The target is a DUF4174 domain-containing protein from Prevotella: MKYCKFVFITLMLFSFTTTITAKEDYKAAKVYMFGLSESFNDSTVNFTDIQAVDAFVENNHTHFLINRDEYSYQLRYYIESRQLNSNPTCIVIYAFTEKEAMKKYIKLQERYTKKAKQKYIVNAIPSSQFKFKTVLPDELRKELIQRQDETEEKVEKP

The starting binder is a nanobody: QVQLVESGGGLVQPGGSLRLSCAASGFTVSRYLMTWVRQAPGKGPEWIATISRSGKLVYADSTKGRFTISRDNAKNTLYLQMTSLKPEDTALYYCARVEYDIHSEGVRLYRGPGTQVTVSS

Co-folded model of the target and the binder:
Amino acid sequence: MKYCKFVFITLMLFSFTTTITAKEDYKAAKVYMFGLSESFNDSTVNFTDIQAVDAFVENNHTHFLINRDEYSYQLRYYIESRQLNSNPTCIVIYAFTEKEAMKKYIKLQERYTKKAKQKYIVNAIPSSQFKFKTVLPDELRKELIQRQDETEEKVEKP
Amino acid sequence: QVQLVESGGGLVQPGGSLRLSCAASGFTVSRYLMTWVRQAPGKGPEWIATISRSGKLVYADSTKGRFTISRDNAKNTLYLQMTSLKPEDTALYYCARVEYDIHSEGVRLYRGPGTQVTVSS
Repeated sequence: MKYCKFVFITLMLFSFTTTITAKEDYKAAKVYMFGLSESFNDSTVNFTDIQAVDAFVENNHTHFLINRDEYSYQLRYYIESRQLNSNPTCIVIYAFTEKEAMKKYIKLQERYTKKAKQKYIVNAIPSSQFKFKTVLPDELRKELIQRQDETEEKVEKP
Repeated sequence: QVQLVESGGGLVQPGGSLRLSCAASGFTVSRYLMTWVRQAPGKGPEWIATISRSGKLVYADSTKGRFTISRDNAKNTLYLQMTSLKPEDTALYYCARVEYDIHSEGVRLYRGPGTQVTVSS
């Protein structure tokens, strides 16, 4: 007959809260960003300047730009409102140095000029006409939207 | 009216410390996402320290471990404690209330005039 020894160990109640969501583990970073707009049925390609943008990136080894697709949406909104392409596809490209962003910019523009199978009209959108705005991580954005909704529902009187 | 007024800047030697203050009026600081931004001559702005409504803190790598954002809700005031200052920290420092722009899905800053920090021998 074998005994099971029961040792009551005082359970330290700290949970290791494993962080499951990478989006909430983020830091501020400056990125050098530009965008491009094109449409399948349109020979015009619209490029922004390279812009320095205060942004948020994942606080890990990849440093991926948080909510990168929202920056593409900012450009799409501008392109559609100014009717610069019909039914546009917009992409955003970025780097952590101006030199790296410039290399990407030149290489991509050459794809639409020197190396294109079809002829494109390459149009520039200067930063005086379009600027990317900082996009927040989801947690911070949700808090901000909630506050603004609360304000809009109230009649503010002294 | 909404107003932000920064103070506490000045000339300091490398390795020194400063505490910046941002006095807010016309709104409650703890209800908003607030950030400190700096701008060096000839450079674009840089977000360096952010505090959320819930008190979450976000820092940039450039100032990590040297700068601390805080707020005093009773005084309606935001602070930036700066230590181990370097010449590259020389800039105009301003606080800002972050607003959401629904049309662009990005932010807009409502900011004060700023306070100059100069780090030099």

Residues are numbered sequentially along each chain, not by an antibody scheme. The site on the target includes a helical stretch from Glu139 to Glu150, the preceding loop from Lys133 to Leu136, a helix bearing Glu70 and Tyr73, and strands around Ala28 and Phe56. All three CDRs and part of the nanobody's framework meet this surface.

Nothing here has been assayed; every structure and every effect on binding is a model's prediction. Each round mutates the template, meaning the best design so far.

Q: In the binder, CDR2's Tyr59 makes a backbone hydrogen bond with target Ala28, and CDR3's Ser104 rests against target Lys133. Would Tyr59Gly + Ser104Asp count as affinity maturation?

A: Yes, predicted affinity rises, and this variant becomes the template. Gly59 keeps the Ala28 bond and adds one to target Glu24, while the backbone of Asp104 bonds to Lys133. Binder Asp61 also gains a bond to Ala28, though a few contacts elsewhere lapse. Glycine may let the backbone settle closer, and aspartate may suit the nearby lysine, but neither mutation can be credited alone.

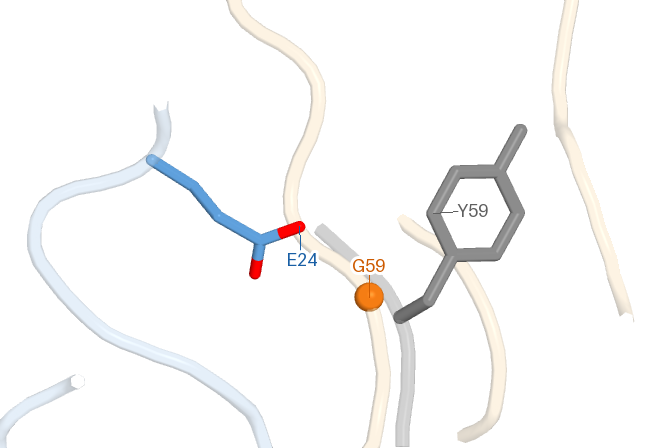
Tyr59Gly beside target Glu24, with the old side chain in gray, the new residue in orange and the target in blue. In every panel, a dashed line is a polar contact in that particular model; the discussion ignores those that don't recur across predictions.

Q: Binder Ser54 only grazes target Glu143, as binder Ile102 does target Gln148. Does Ser54Arg + Ile102Gly hold onto the target as well as the template?

A: Yes, about as well in the model, so the template stays. The pose shifts, Arg54 lies against Glu143, and Gly102 has no lasting contact. Neither original side chain seems to have been contributing much.

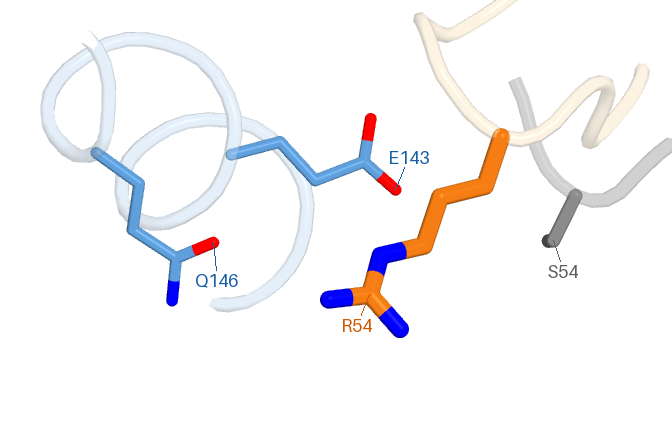
Ser54Arg with target Glu143 and Gln146.

Q: Binder Gly59 bonds through its backbone to target Glu24 and Ala28. What is the net effect of Gly59Glu?

A: Essentially none is predicted, and the template is kept. Glu59 retains the Ala28 bond but loses the one to Glu24, which suggests that neither glycine nor that extra bond is essential.

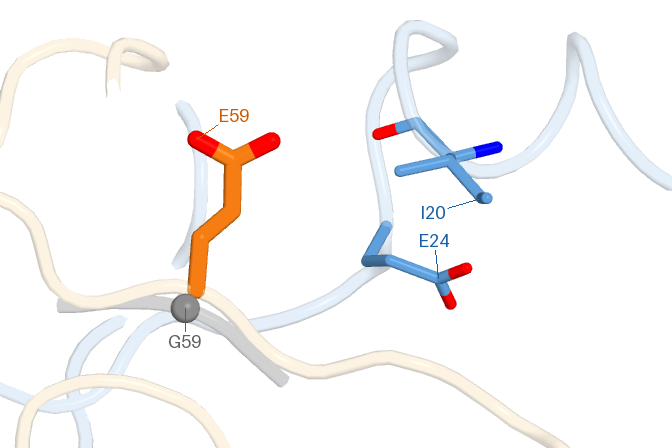
Gly59Glu with target Ile20 and Glu24.

Q: In CDR1, Leu33 nestles against target Leu140 and Leu144, while CDR2's Gly59 bonds to target Glu24 and Ala28. Can Leu33Ser + Gly59Asn be regarded as beneficial?

A: No, it is predicted to be highly detrimental and is dropped. The model cannot place this binder reliably, so there are no contacts to read. Since position 59 tolerates other residues, the likelier cause is putting a small polar serine against a hydrophobic patch, though the pair does not isolate it.

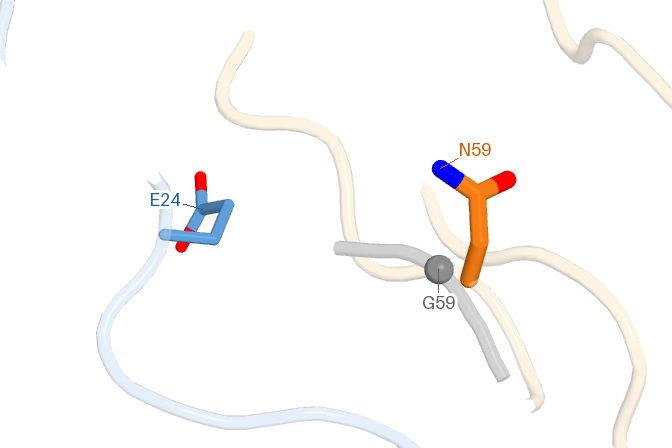
Gly59Asn with target Glu24.

Q: In the template, CDR3's Glu105 just brushes target Lys133. What does Glu105Arg do to binding?

A: It enhances predicted binding and joins the template. Arg105 forms a salt bridge with target Glu70 and leans on target Tyr73. Binder Leu33 and Trp47 also regain contacts with target Leu136 and Thr134, respectively, although binder Asp104 loses its bond to Lys133. Glu105 sits near Glu70 in the starting design, so reversing the charge probably turns an unfavorable neighbor into a partner.

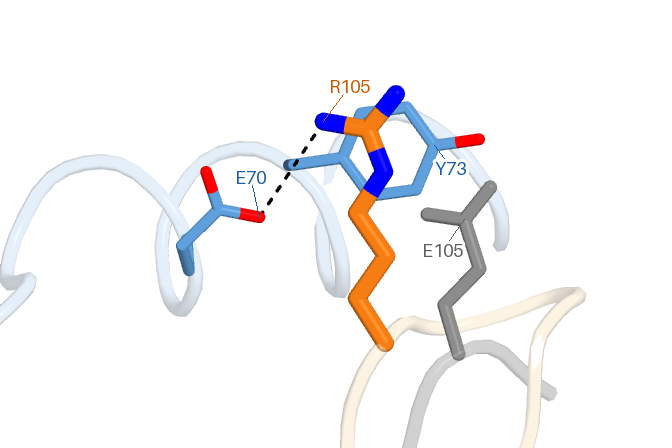
Glu105Arg with target Glu70 and Tyr73, the old binder laid onto the new pose.

Q: In CDR2, Arg53 hydrogen-bonds to target Glu143, lies along it and target Arg147, and forms a salt bridge with target Glu150. Is Arg53Lys bad news for binding?

A: No, the prediction is neutral, and arginine stays. Lys53 preserves the packing, the salt bridge and one of the hydrogen bonds. Either long, positive side chain appears to serve here.

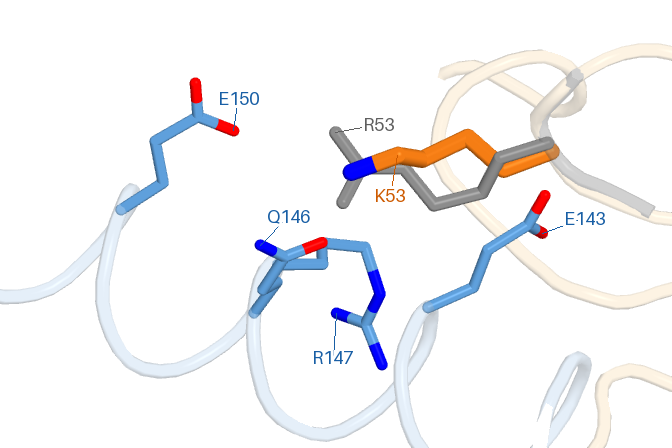
Arg53Lys with target Glu143, Gln146, Arg147 and Glu150.

Q: CDR3's Glu99 has only glancing contact with target Leu144 and Gln148. Would Glu99Leu mature affinity?

A: No, computed affinity stays flat, leaving the template as it is. Leu99 hardly reaches Leu144, so it presumably buries too little hydrophobic surface to help.

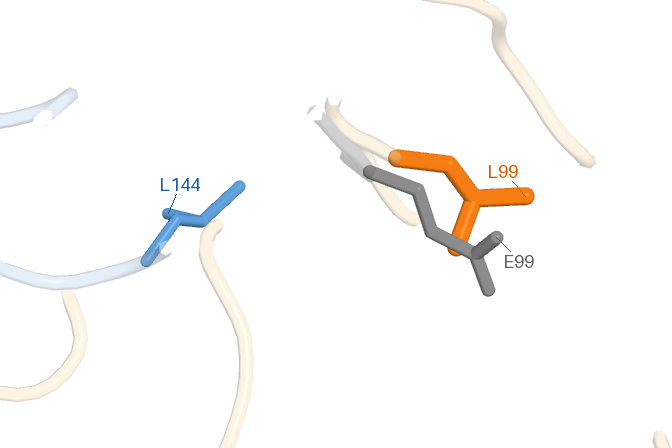
Glu99Leu with target Leu144.

Q: Binder Leu33 now touches target Leu136, Leu140 and Leu144, and binder Arg105 engages target Glu70 and Tyr73. Does Leu33Ala + Arg105Ile hold on as well as before?

A: No, it is expected to hold on far less well and is set aside. No trustworthy bound arrangement emerges. Alanine would fill less of the leucine patch, and isoleucine cannot form a salt bridge, so either or both could be responsible. Both variants lacking Leu33 fare very poorly, which points to that leucine without proving its role.

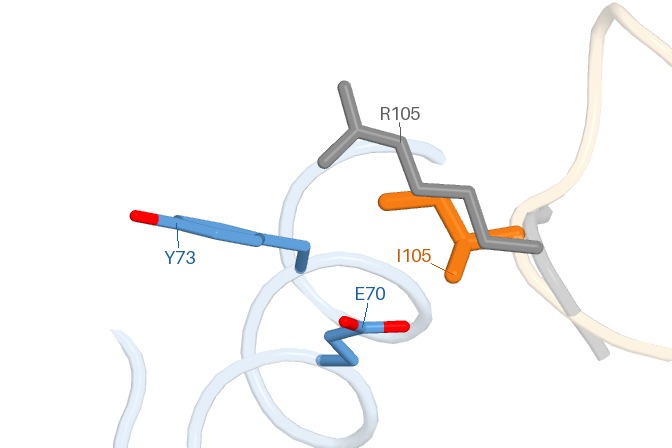
Arg105Ile with target Glu70 and Tyr73.

Q: In the current template, binder Ser54 hydrogen-bonds to target Glu143 through both backbone and side chain. What is the net effect of Ser54Arg alone?

A: The model shows no real gain or loss, so serine remains. Arg54 rests against Glu143 without a salt bridge, and that packing may offset the lost hydrogen bonds. Opposite charges do not necessarily pair just because they are neighbors.

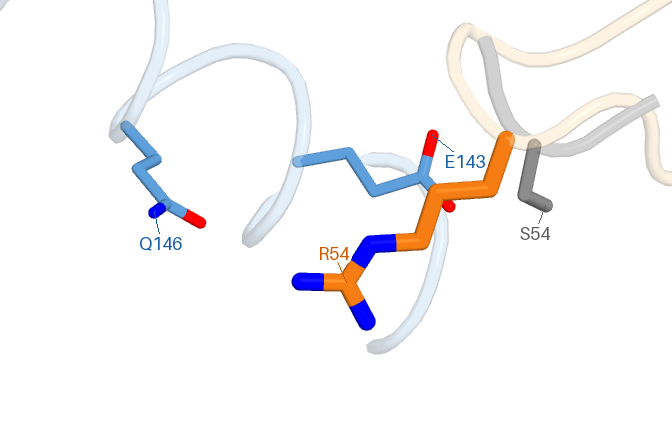
Ser54Arg beside target Glu143 and Gln146.

Q: CDR1's Arg31 forms a salt bridge with target Glu150 but also sits near the positive target Lys154. Is Arg31Asp beneficial for engaging the target?

A: No, it is predicted to be inconsequential and is not kept. Asp31 merely skims target Arg147. An attraction and a repulsion disappear together and may roughly cancel.

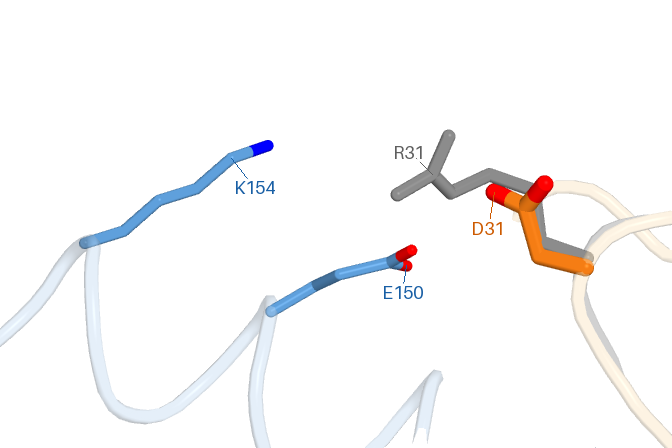
Arg31Asp with target Glu150 and Lys154.

Q: CDR3's Val107 pairs backbone to backbone with target Thr134 and fits against both it and target Leu136. What does Val107Leu do to binding?

A: It severely impairs modelled binding, so valine stays. Leu107 keeps the same contacts, but in the framework, Glu46, Trp47 and Ala60 lose their packing against target Lys30, Leu136 and Ala28, respectively. The longer side chain may wedge the neighboring interface apart, even though the mutation looks conservative.

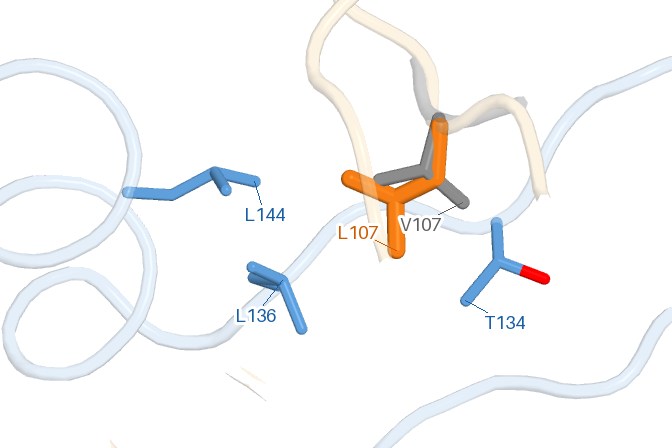
Val107Leu with target Thr134, Leu136 and Leu144.

Q: Binder Ser54 offers its hydroxyl and backbone to target Glu143. Does Ser54Thr spell trouble?

A: No, predicted binding is about the same, and the template stands. Thr54 still hydrogen-bonds to Glu143 through its hydroxyl, though the backbone bond goes. With arginine also tolerated, this position looks permissive.

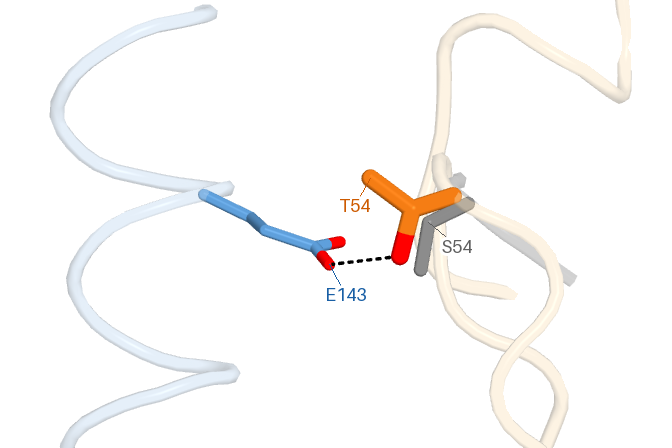
Ser54Thr with target Glu143.

Q: Binder Arg31 is drawn to target Glu150 and repelled by target Lys154. Would Arg31Gln be an affinity-maturing mutation?

A: No, expected affinity is level, and the mutation is not carried forward. Gln31 gives up both charge interactions and settles against target Arg147. Positive, negative and neutral residues perform alike here, suggesting that little depends on this position.

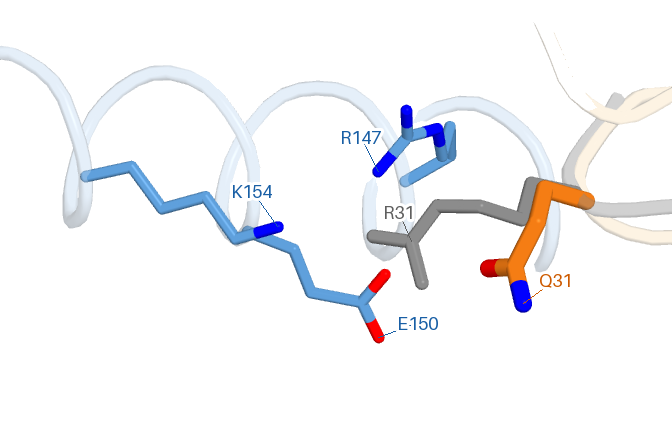
Arg31Gln with target Arg147, Glu150 and Lys154.

Q: CDR2's Ser52 hydrogen-bonds to target Glu143, while binder Glu99 lightly touches target Leu144 and Gln148. Does Ser52Arg + Glu99Gln keep the template's grip?

A: No, it holds on less well in the prediction and is discarded. Arg52 gains salt bridges with target Glu24, Glu139 and Glu143, and Gln99 remains marginal. However, binder Arg53 loses its bridge to target Glu150, and binder Ser54 and Pro45 lose hydrogen bonds. The bulky arginine may disturb its neighbors more than its new bonds repay, although Glu99Gln could share the blame.

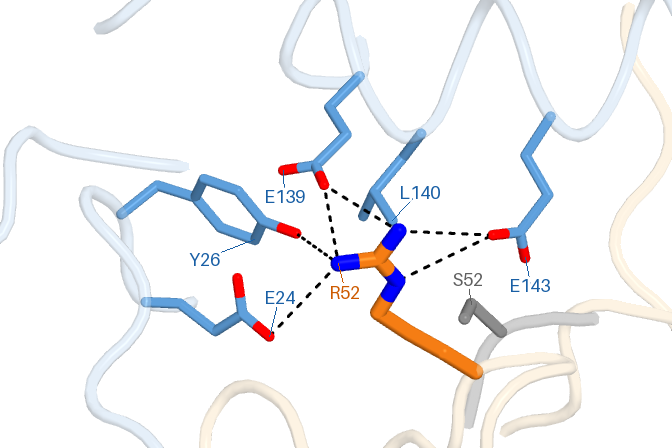
Ser52Arg with target Glu24, Tyr26, Glu139, Leu140 and Glu143.

Q: Binder Val107 sits against target Thr134 and Leu136, with a backbone bond to the threonine. What is the net effect of Val107Tyr?

A: A large net loss in binding is predicted, and the template is unchanged. Tyr107 still touches Thr134 but loses both the backbone bond and the Leu136 contact. Together with the leucine result, this suggests there is little room for anything larger than valine.

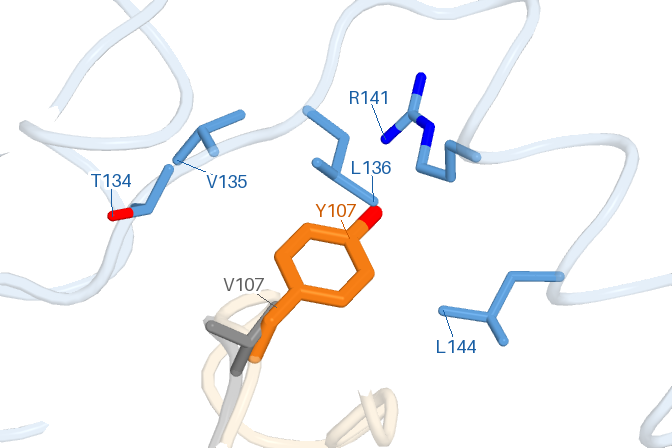
Val107Tyr with target Thr134, Val135, Leu136, Arg141 and Leu144.

Q: CDR3's Arg108 lies close to target Lys133, which is also positive. Can Arg108Asp be regarded as beneficial?

A: Yes, it benefits predicted binding and enters the template. Asp108 forms a salt bridge with Lys133, so the gain probably comes from replacing repulsion with attraction.

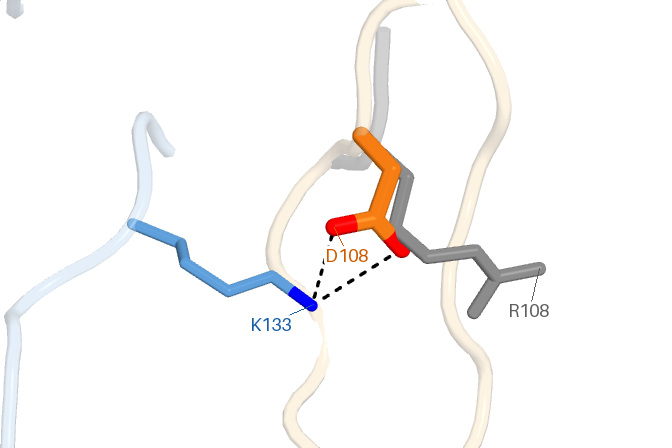
Arg108Asp with target Lys133.

The best design overall carries Tyr59Gly + Ser104Asp + Glu105Arg + Arg108Asp. It is predicted to bind far better than the starting nanobody, and its interface is modelled with confidence.

Its sequence is: QVQLVESGGGLVQPGGSLRLSCAASGFTVSRYLMTWVRQAPGKGPEWIATISRSGKLVGADSTKGRFTISRDNAKNTLYLQMTSLKPEDTALYYCARVEYDIHDRGVDLYRGPGTQVTVSS

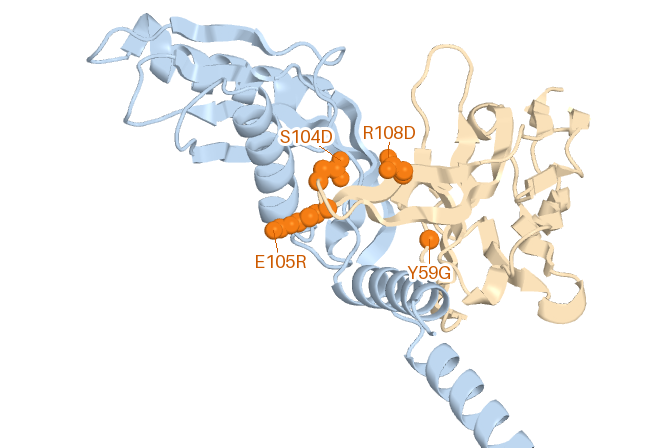
The whole final complex, with the target in pale blue, the binder in pale orange and the side chains that differ from the start as orange spheres.

What the predictions favor for this target is a closely fitted hydrophobic center with matched charges around it. Binder Leu33 covers target Leu136, Leu140 and Leu144, and a compact valine at binder position 107 fits against target Thr134 and Leu136. Binder Trp47 and Tyr100 also pack extensively, though no mutation tests them.

Around that center, the predictions favor a positive side chain at binder position 105 for target Glu70, and accept arginine or lysine at 53 for target Glu150. They favor an acid at 108, which joins binder Asp101 and Asp104 around target Lys133. Binder positions 31, 54 and 99 look tolerant, and 59 accepts glycine or glutamate with its backbone bond to target Ala28 intact.

The things to avoid are a larger side chain at binder position 107 and like charges facing target Glu70 or Lys133. On the less certain evidence of paired mutations, the predictions also argue against shrinking binder Leu33 or crowding position 52 with arginine.